# Substitutions in a minibinder against a PadR domain

The target is a transcription regulator PadR N-terminal domain-containing protein from Thermofilaceae.

Target sequence: MHMYLTRFARNPLRVLVLTLLRNRPMSGIEIINQVELITGGLWRPSPGSVYPLLRELENEGLIEHTIVNGQKLYSLTDKGLVEVEECGLGIKPATIEDVIRVIEGYVDFLKDYVAQNKLNKEAKEKLMRIMKELENVASNS

Starting binder sequence: PSKKKLSKEEIEELRKEMFDLFMQTIEAHIEILEVESEIEKAESEGGDDEEIEELEEELEELMEELQSIERELVRVMRILIDAVEAEQQQ

Modelled complex:
Amino acid sequence: MHMYLTRFARNPLRVLVLTLLRNRPMSGIEIINQVELITGGLWRPSPGSVYPLLRELENEGLIEHTIVNGQKLYSLTDKGLVEVEECGLGIKPATIEDVIRVIEGYVDFLKDYVAQNKLNKEAKEKLMRIMKELENVASNS
Amino acid sequence: PSKKKLSKEEIEELRKEMFDLFMQTIEAHIEILEVESEIEKAESEGGDDEEIEELEEELEELMEELQSIERELVRVMRILIDAVEAEQQQ
């Protein structure tokens, strides 16, 4: 058995959050608002996507928080800064669970995107192909 | 070149580039999963070592491609984030 380990299971929200915090500390609501602004309004991630990710990043030691006026402000740790500066070049084991989380992140992005935009024909066809491949993966054993 | 003082047109171009890189990342992950499936199939069905080595080389090339895409995505995101924050301070 050798499921090749991808270096780091990434979703776009994880990359954006770490990169945003490189500039300054932010609350969870501020992170959501900044992702929406960065994407030109195309993507406003849900609290259900953001807060579990923040907890995960904190458990990994990449971010930390302080309490200011009863509100958590998140910031990068030294380890988190290295992670951002190396662009995920550090090798981390990828589990099937990590791969599923990457896929979930892109699905969340696509859900938000299509709620506010229309896909052209080419994009729709590619998405349908992706859905079929995911169905095949889930069905095979 | 100058940073953080980008025109609105330059910012929109970066957003388009970021979206394109998102799509490239998705496609690269799917290709990696497909090649990994082919390797597992070849191993279970008694494929010869040459066939498996060719697939493993393809996998390594795809992983290098993914790394390159991710590096570019982070670069674009950093520039875009800085530019948008500078615009917020007008």
């Amino acid at each position: 058995m050798h499921m090749y380990l991808t270096r780091f299971a990434r979703n776009p929200l994880r990359v954006l959050v770490l990169t945003l915090l490189r500039n300054r500390p932010m609350s969870g609501i501020e992170i959501i608002n900044q992702v929406e602004l960065i994407t030109g309004g195309l993507w406003r991630p849900s609290p259900g996507s953001v807060y579990p990710l923040l907890r995960e990043l904190e458990n990994e030691g990449l971010i930390e928080h302080t309490i200011v006026n009863g509100q958590k402000l998140y910031s990068l740790t030294d380890k988190g800064l290295v992670e951002v500066e190396e662009c995920g070049l550090g090798i981390k084991p990828a589990t099937i669970e990590d791969v599923i989380r990457v896929i979930e992140g892109y699905v969340d992005f696509l859900k938000d995107y299509v709620a506010q935009n229309k896909l052209n024909k080419e994009a729709k066809e590619k998405l349908m192909r992706i859905m079929k491949e995911l169905e095949n993966v889930a069905s095979n054993s | 070149p100058s940073k953080k003082k980008l025109s609105k047109e330059e910012i929109e171009e970066l957003r388009k580039e970021m979206f394109d890189l998102f799509m490239q990342t998705i496609e690269a992950h799917i290709e990696i999963l497909e090649v990994e499936s082919e390797i597992e199939k070849a191993e279970s069905e008694g494929g010869d070592d040459e066939e498996i080595e060719e697939l493993e080389e393809e996998l390594e090339e795809l992983m290098e491609e993914l790394q390159s895409i991710e590096r570019e995505l982070v670069r674009v995101m950093r520039i875009l984030i800085d530019a948008v924050e500078a615009e917020q301070q007008q």

All structures and outcomes here are computed, and none has been measured.

## Helix 1 and the edges of the interface

Problem 1. Could Phe22Trp + Ile26Leu give the starting binder a tighter hold on the target?

Solution. Yes, a tighter hold is predicted. The larger ring of Trp22 keeps phenylalanine's contacts with target Pro12, Tyr106 and Phe109, and also reaches Leu16 and Trp43. Leu26 stays against target Tyr106 while trading Ile130 for Ile103. Fuller hydrophobic packing may explain the gain, though neither substitution is tested alone. This design becomes the reference, the best so far, on which later steps build.

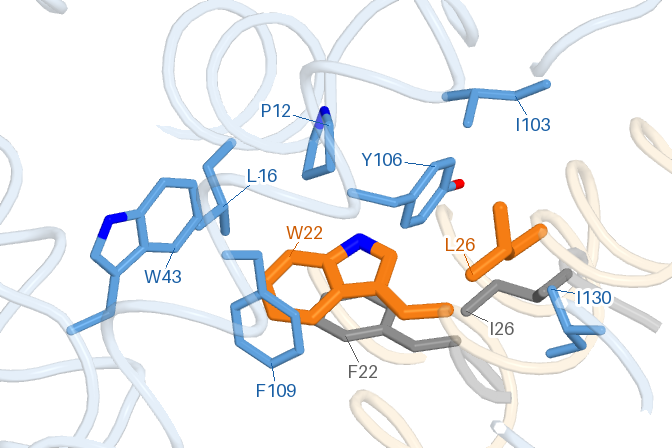
Phe22Trp + Ile26Leu near target Pro12, Trp43, Ile103 and Tyr106, with old side chains gray, new ones orange and target residues blue. Only one of the repeated predictions is pictured each time, with dashes for its possible hydrogen bonds; the text counts only contacts that most of the models share.

Problem 2. Is the Lys3Arg variant an improvement or a regression over the reference?

Solution. Neither; it is predicted to perform on par. Lys3, in a binder loop, only grazes target Asn23, and arginine finds no lasting partner. The reference stands.

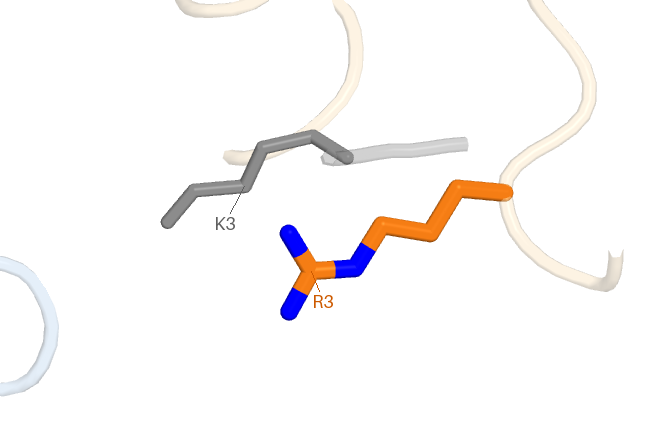
Lys3Arg, with the old binder laid onto the new pose and no target residue close enough to draw.

Problem 3. With Glu43Gln, would the binder hold on more firmly?

Solution. No, about as firmly as before in the model. Both side chains at this helix 1 position merely brush target Met1, so the charge seems to matter little. Glu43 stays.

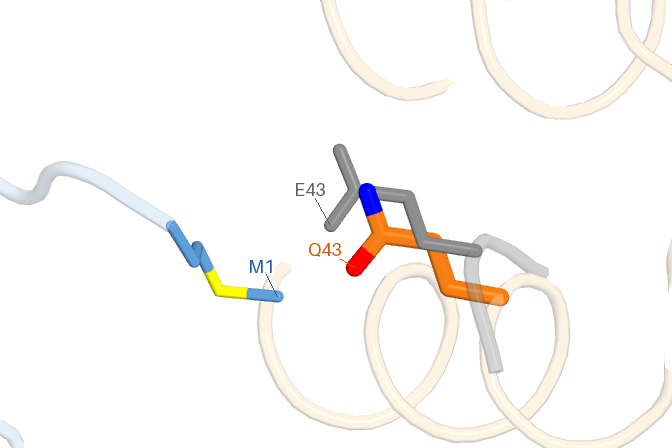
Glu43Gln beside target Met1.

## Helix 1 facing target residues 37 to 43

Problem 4. If the reference acquires Arg15Phe, which way does binding move?

Solution. Sharply downward, by prediction. Arg15 hydrogen-bonds to the backbone of target Leu37 and Ile38 and rests on Gly40. Phenylalanine packs against target Thr39, Leu42, Trp43 and Tyr113, but its ring cannot donate those bonds. The binder's helix 2 also loses contacts at Leu80, Asp82 and Gln88. The new packing appears a poor trade for a polar anchor, and Arg15 stays.

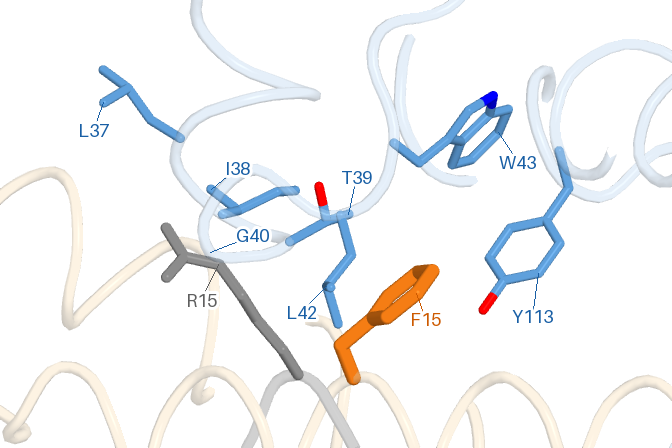
Arg15Phe among target Leu37, Ile38, Thr39, Leu42 and Trp43.

Problem 5. Is Arg15Leu + Phe19Gln predicted to strengthen or weaken binding?

Solution. It is predicted to weaken it greatly. The variant cannot be placed reliably on the target, so its contacts are unknown. Leucine cannot make arginine's hydrogen bonds, and polar glutamine replaces a ring that lay against target Thr39, Leu42 and Phe109. Either loss could matter, and both substitutions are dropped.

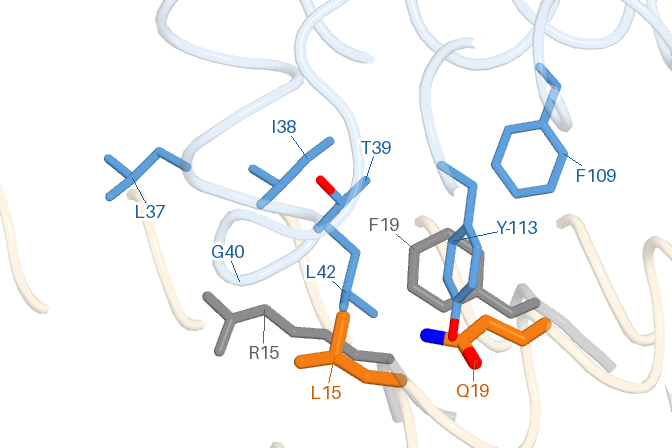
Arg15Leu + Phe19Gln with target Leu37, Ile38, Leu42 and Phe109.

Problem 6. Could Arg15Ile tighten the binder's hold?

Solution. No, the modelled hold is looser. Isoleucine touches only target Thr39, and the backbone hydrogen bonds disappear. The setback is smaller than with phenylalanine, but all three hydrophobic replacements suggest that this site needs a hydrogen-bond donor. Arginine is retained.

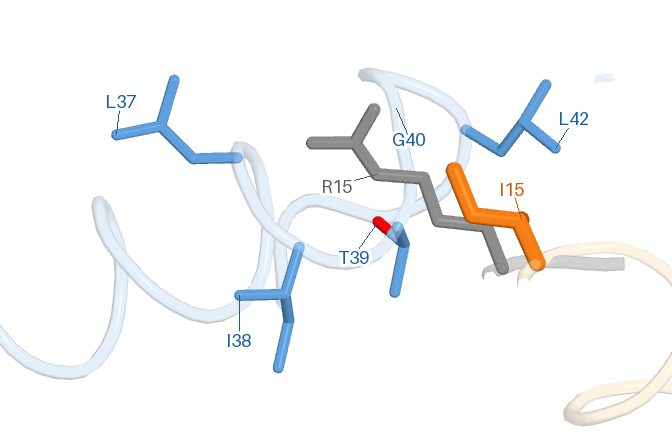
Arg15Ile near target Leu37, Ile38, Thr39 and Gly40.

Problem 7. Does Phe19Trp + Leu33Lys improve on the reference or fall behind it?

Solution. It falls behind in predicted binding. Trp19 keeps phenylalanine's partners and adds target Trp43 and Tyr113. Farther along helix 1, however, Leu33 had packed against target Ile96, Val99 and Val137, and lysine leaves these for Met3. Placing a charge at that hydrophobic patch is the likelier cause, although the pairing leaves the effect of Trp19 unknown. Neither is kept.

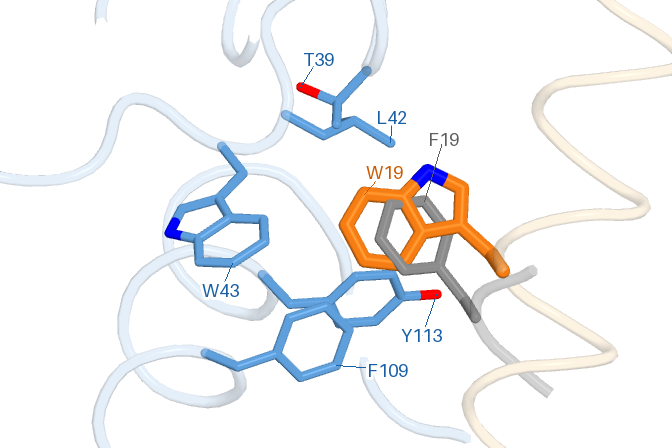
Phe19Trp with target Thr39, Leu42, Trp43, Phe109 and Tyr113.

## Helix 1 along the target's C-terminal helices

Problem 8. Would Met18Leu + Glu27Asp make the binder grip more firmly?

Solution. No, the computed grip is about the same. Leu18 gives up methionine's contact with target Ile38. The shorter Asp27 loses glutamate's packing on target Lys126 and Ile130 but preserves the salt bridge to Lys126. The lost packing may be dispensable, or offset by new contacts from binder Glu56 and Glu70. The reference is unchanged.

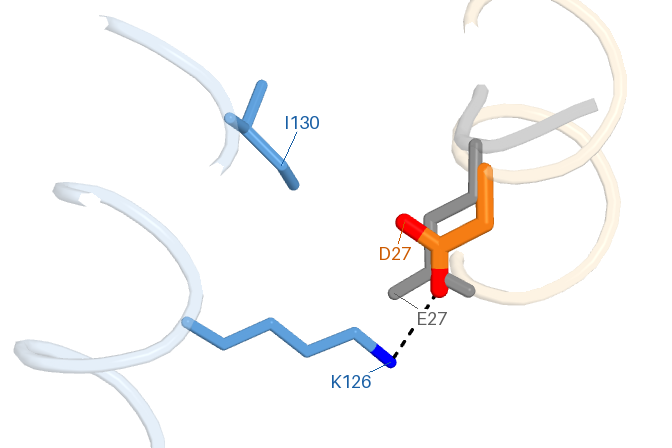
Glu27Asp beside target Lys126 and Ile130.

Problem 9. Suppose the reference takes on His29Tyr. In which direction does binding go?

Solution. Upward, according to the prediction. Histidine packs only on target Val102, whereas the longer tyrosine also reaches Arg10, Pro93, Val99 and Ile103. Binder Leu33 gains target Ile103, and binder Glu70 forms a salt bridge with target Arg10. The ring probably fills underused hydrophobic space, with its hydroxyl suited to the polar rim. Tyr29 joins the reference.

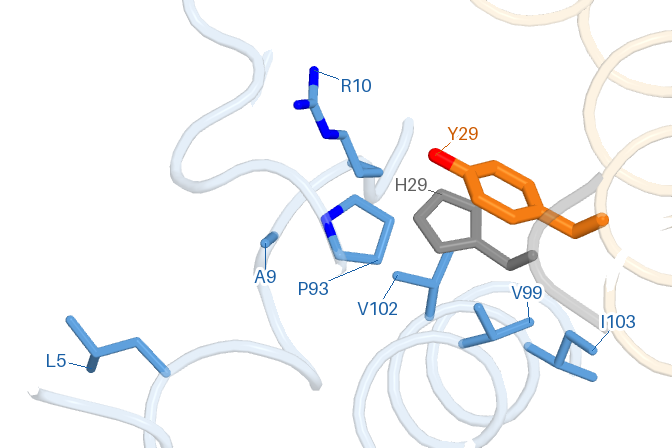
His29Tyr among target Arg10, Pro93, Val99, Val102 and Ile103.

Problem 10. Is Tyr29Thr + Met77Tyr expected to strengthen or weaken binding?

Solution. Neither; predicted binding stays about the same. The small Thr29 hardly reaches target Val99, Val102 and Ile103. On helix 2, Tyr77 keeps methionine's packing on target Val15 and Leu16, adds Thr19 and hydrogen-bonds to the backbone of Pro12. A gain there may balance a loss at position 29, but the binder also shifts on the target, which clouds the comparison. Tyr29 and Met77 remain.

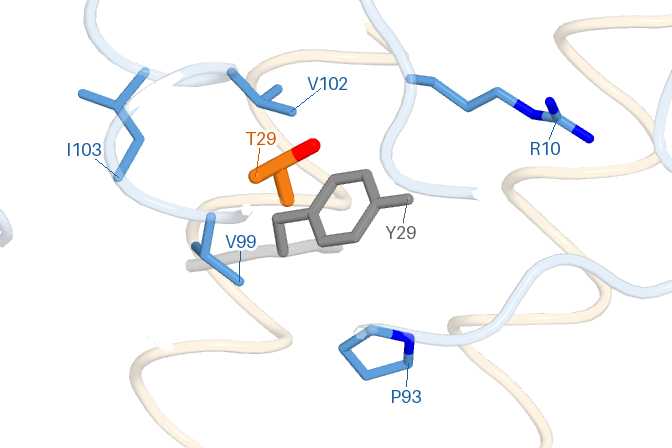
Tyr29Thr with target Arg10, Val99, Val102 and Ile103.

Problem 11. Could Ile30Leu + Glu85Ser produce a tighter hold?

Solution. No, a looser one is predicted. Leu30 still meets target Ile130 but exchanges Glu133 for Leu134. On helix 2, the short Ser85 loses glutamate's hydrogen bond to target Asn23. Binder Tyr29, Val74 and Met77 each shed a contact too. The missing bond or the altered branching at position 30 could be responsible, and the pair is set aside.

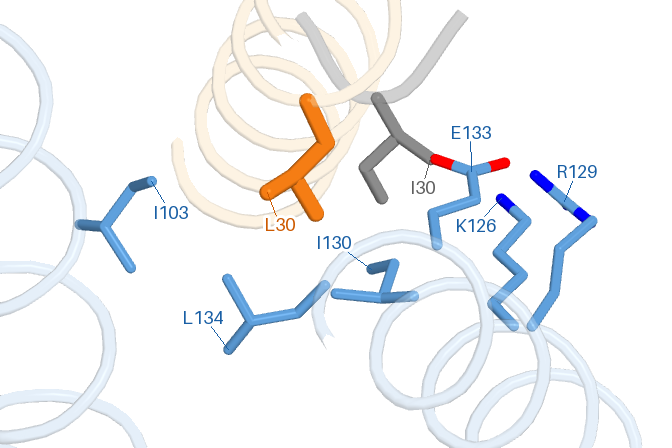
Ile30Leu near target Ile130, Glu133 and Leu134.

Problem 12. Is the Leu33His + Asp82Gln variant an improvement or a regression?

Solution. A predicted regression. In the current reference, Leu33 sits against target Val99, Ile100, Ile103 and Val137. The more polar histidine picks up Ile96 but loses Val99 and Ile103. On helix 2, Gln82 fails to keep aspartate's hydrogen bond to target Asn23. Both changes plausibly cost something, and neither is carried forward.

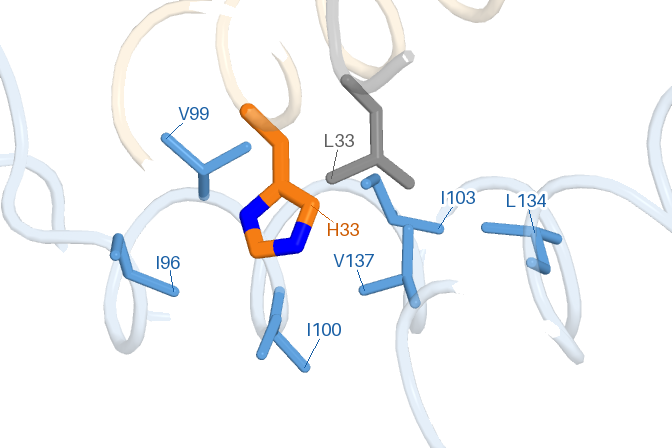
Leu33His among target Ile96, Val99, Ile100, Ile103 and Val137.

Problem 13. Given Leu33Asp, would the binder hold the target more firmly?

Solution. No, far less firmly in the model. Aspartate only skims target Met3, Ile96, Val99 and Val137, and the neighbouring binder Tyr29 loses target Arg10 and Pro93. A short, charged side chain is costly to remove from water and offers little nonpolar surface. Together with the lysine and histidine variants, this suggests that position 33 needs to be hydrophobic. Leu33 stays.

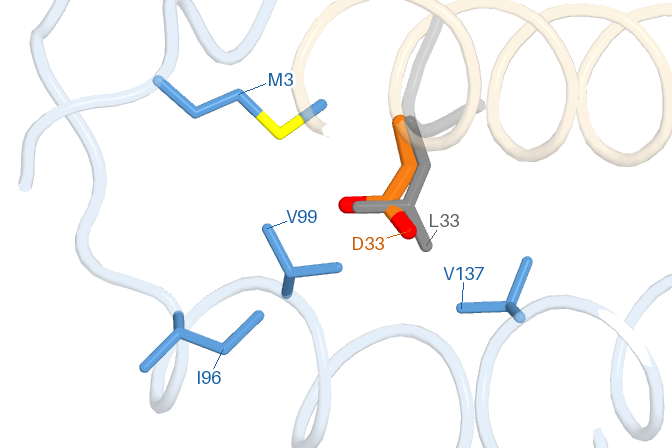
Leu33Asp near target Met3, Ile96, Val99 and Val137, with the old binder laid onto the new pose.

Problem 14. If the reference acquires Ile30Tyr, where does binding head?

Solution. Downward, in the prediction. Tyrosine touches the same target residues as isoleucine, Ile130 and Glu133, so its own contacts do not explain the drop. Nearby, binder Thr25 loses its packing on target Tyr106, Glu27 its salt bridge to Arg129, and Tyr29 its contact with Arg10. As with leucine, a different shape here may unsettle the neighbours. Ile30 is retained.

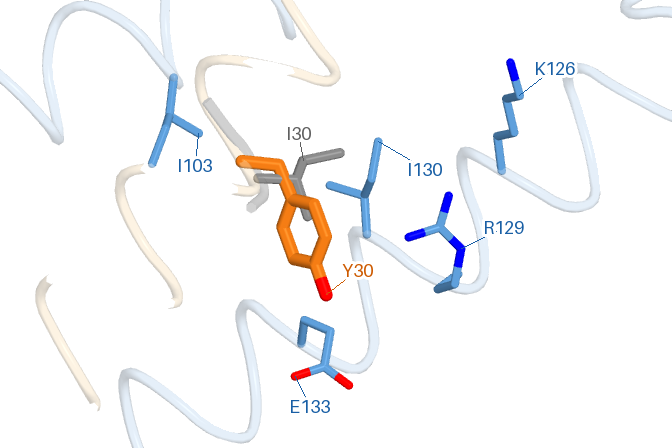
Ile30Tyr beside target Arg129, Ile130 and Glu133.

Problem 15. Is Glu34Arg + Ser37Val predicted to strengthen or weaken binding?

Solution. It is predicted to strengthen it. Glu34 lies close to the like-charged target Glu133; arginine removes that pairing and packs on target Val137. Ser37 only brushes target Ile96 and Val137, whereas valine settles against Ser141. Relieved repulsion and added packing could both help, and their shares cannot be separated. Both enter the reference.

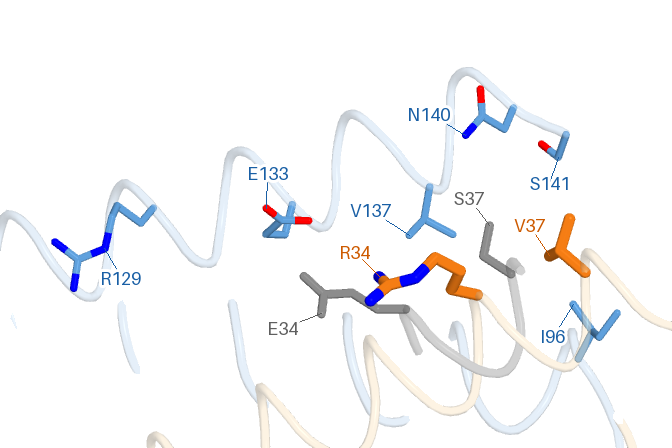
Glu34Arg + Ser37Val near target Glu133, Val137 and Ser141.

Problem 16. Could Met23Phe + Arg71Lys give the binder a tighter hold?

Solution. No, the computed hold loosens. Phe23 keeps methionine's contacts with target Leu110, Lys126 and Leu127 and adds Ala123 and Ile130, while position 71 on helix 2 has no stable target partner in either form. Binder Trp22 trades target Tyr113 for Leu16. These contacts do not account for the decline, though a rigid ring may fit less comfortably than flexible methionine. Neither substitution is kept.

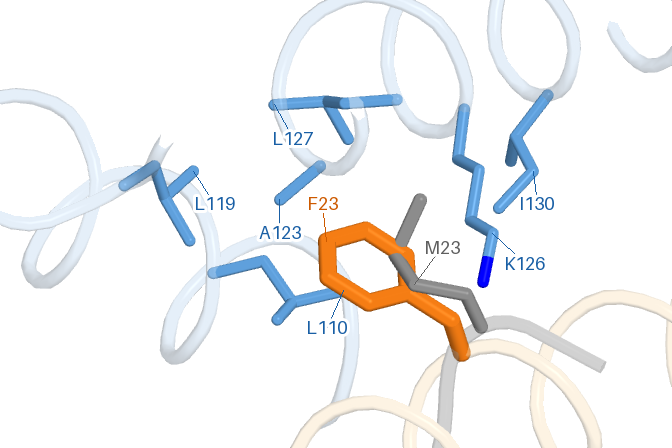
Met23Phe among target Leu110, Ala123, Lys126, Leu127 and Ile130.

## What the target wants from a binder

The best design comes from step 15 and carries Phe22Trp + Ile26Leu + His29Tyr + Glu34Arg + Ser37Val. It is predicted to bind far better than the starting binder, with a confidently modelled interface.

Final binder sequence: PSKKKLSKEEIEELRKEMFDLWMQTLEAYIEILRVEVEIEKAESEGGDDEEIEELEEELEELMEELQSIERELVRVMRILIDAVEAEQQQ

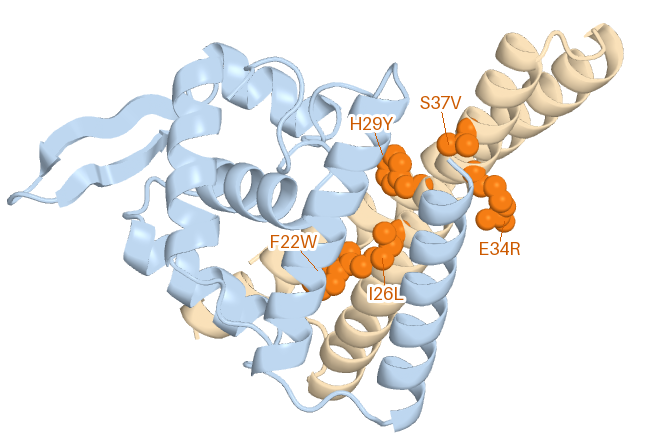
The whole final complex, with the target pale blue, the binder pale orange and side chains that differ from the start as orange spheres.

On helix 1, the predictions favor arginine at position 15, donating hydrogen bonds to the backbone of target Leu37 and Ile38. Beyond it they favor a hydrophobic stripe: aromatic rings at 19, 22 and 29, methionine at 23, and aliphatic side chains at 26, 30 and 33. These cover target residues including Ile103, Tyr106, Phe109, Tyr113 and Ile130. Arg34 with Val37 suits the end of the stripe.

On helix 2, the favored design packs Val74, Met77, Leu80, Ile81 and Val84 against target Val15, Leu16, Thr19, Leu37 and Ile38. Binder Asp82 and Glu85 pair with target Arg22 and Asn23, though their value is never tested in isolation.

The predictions argue against hydrophobic replacements at binder position 15, polar or charged ones at 33, tyrosine at 30 and possibly a negative charge near target Glu133. Conservative changes at the fringe make little difference, and touching more target residues does not by itself improve predicted binding.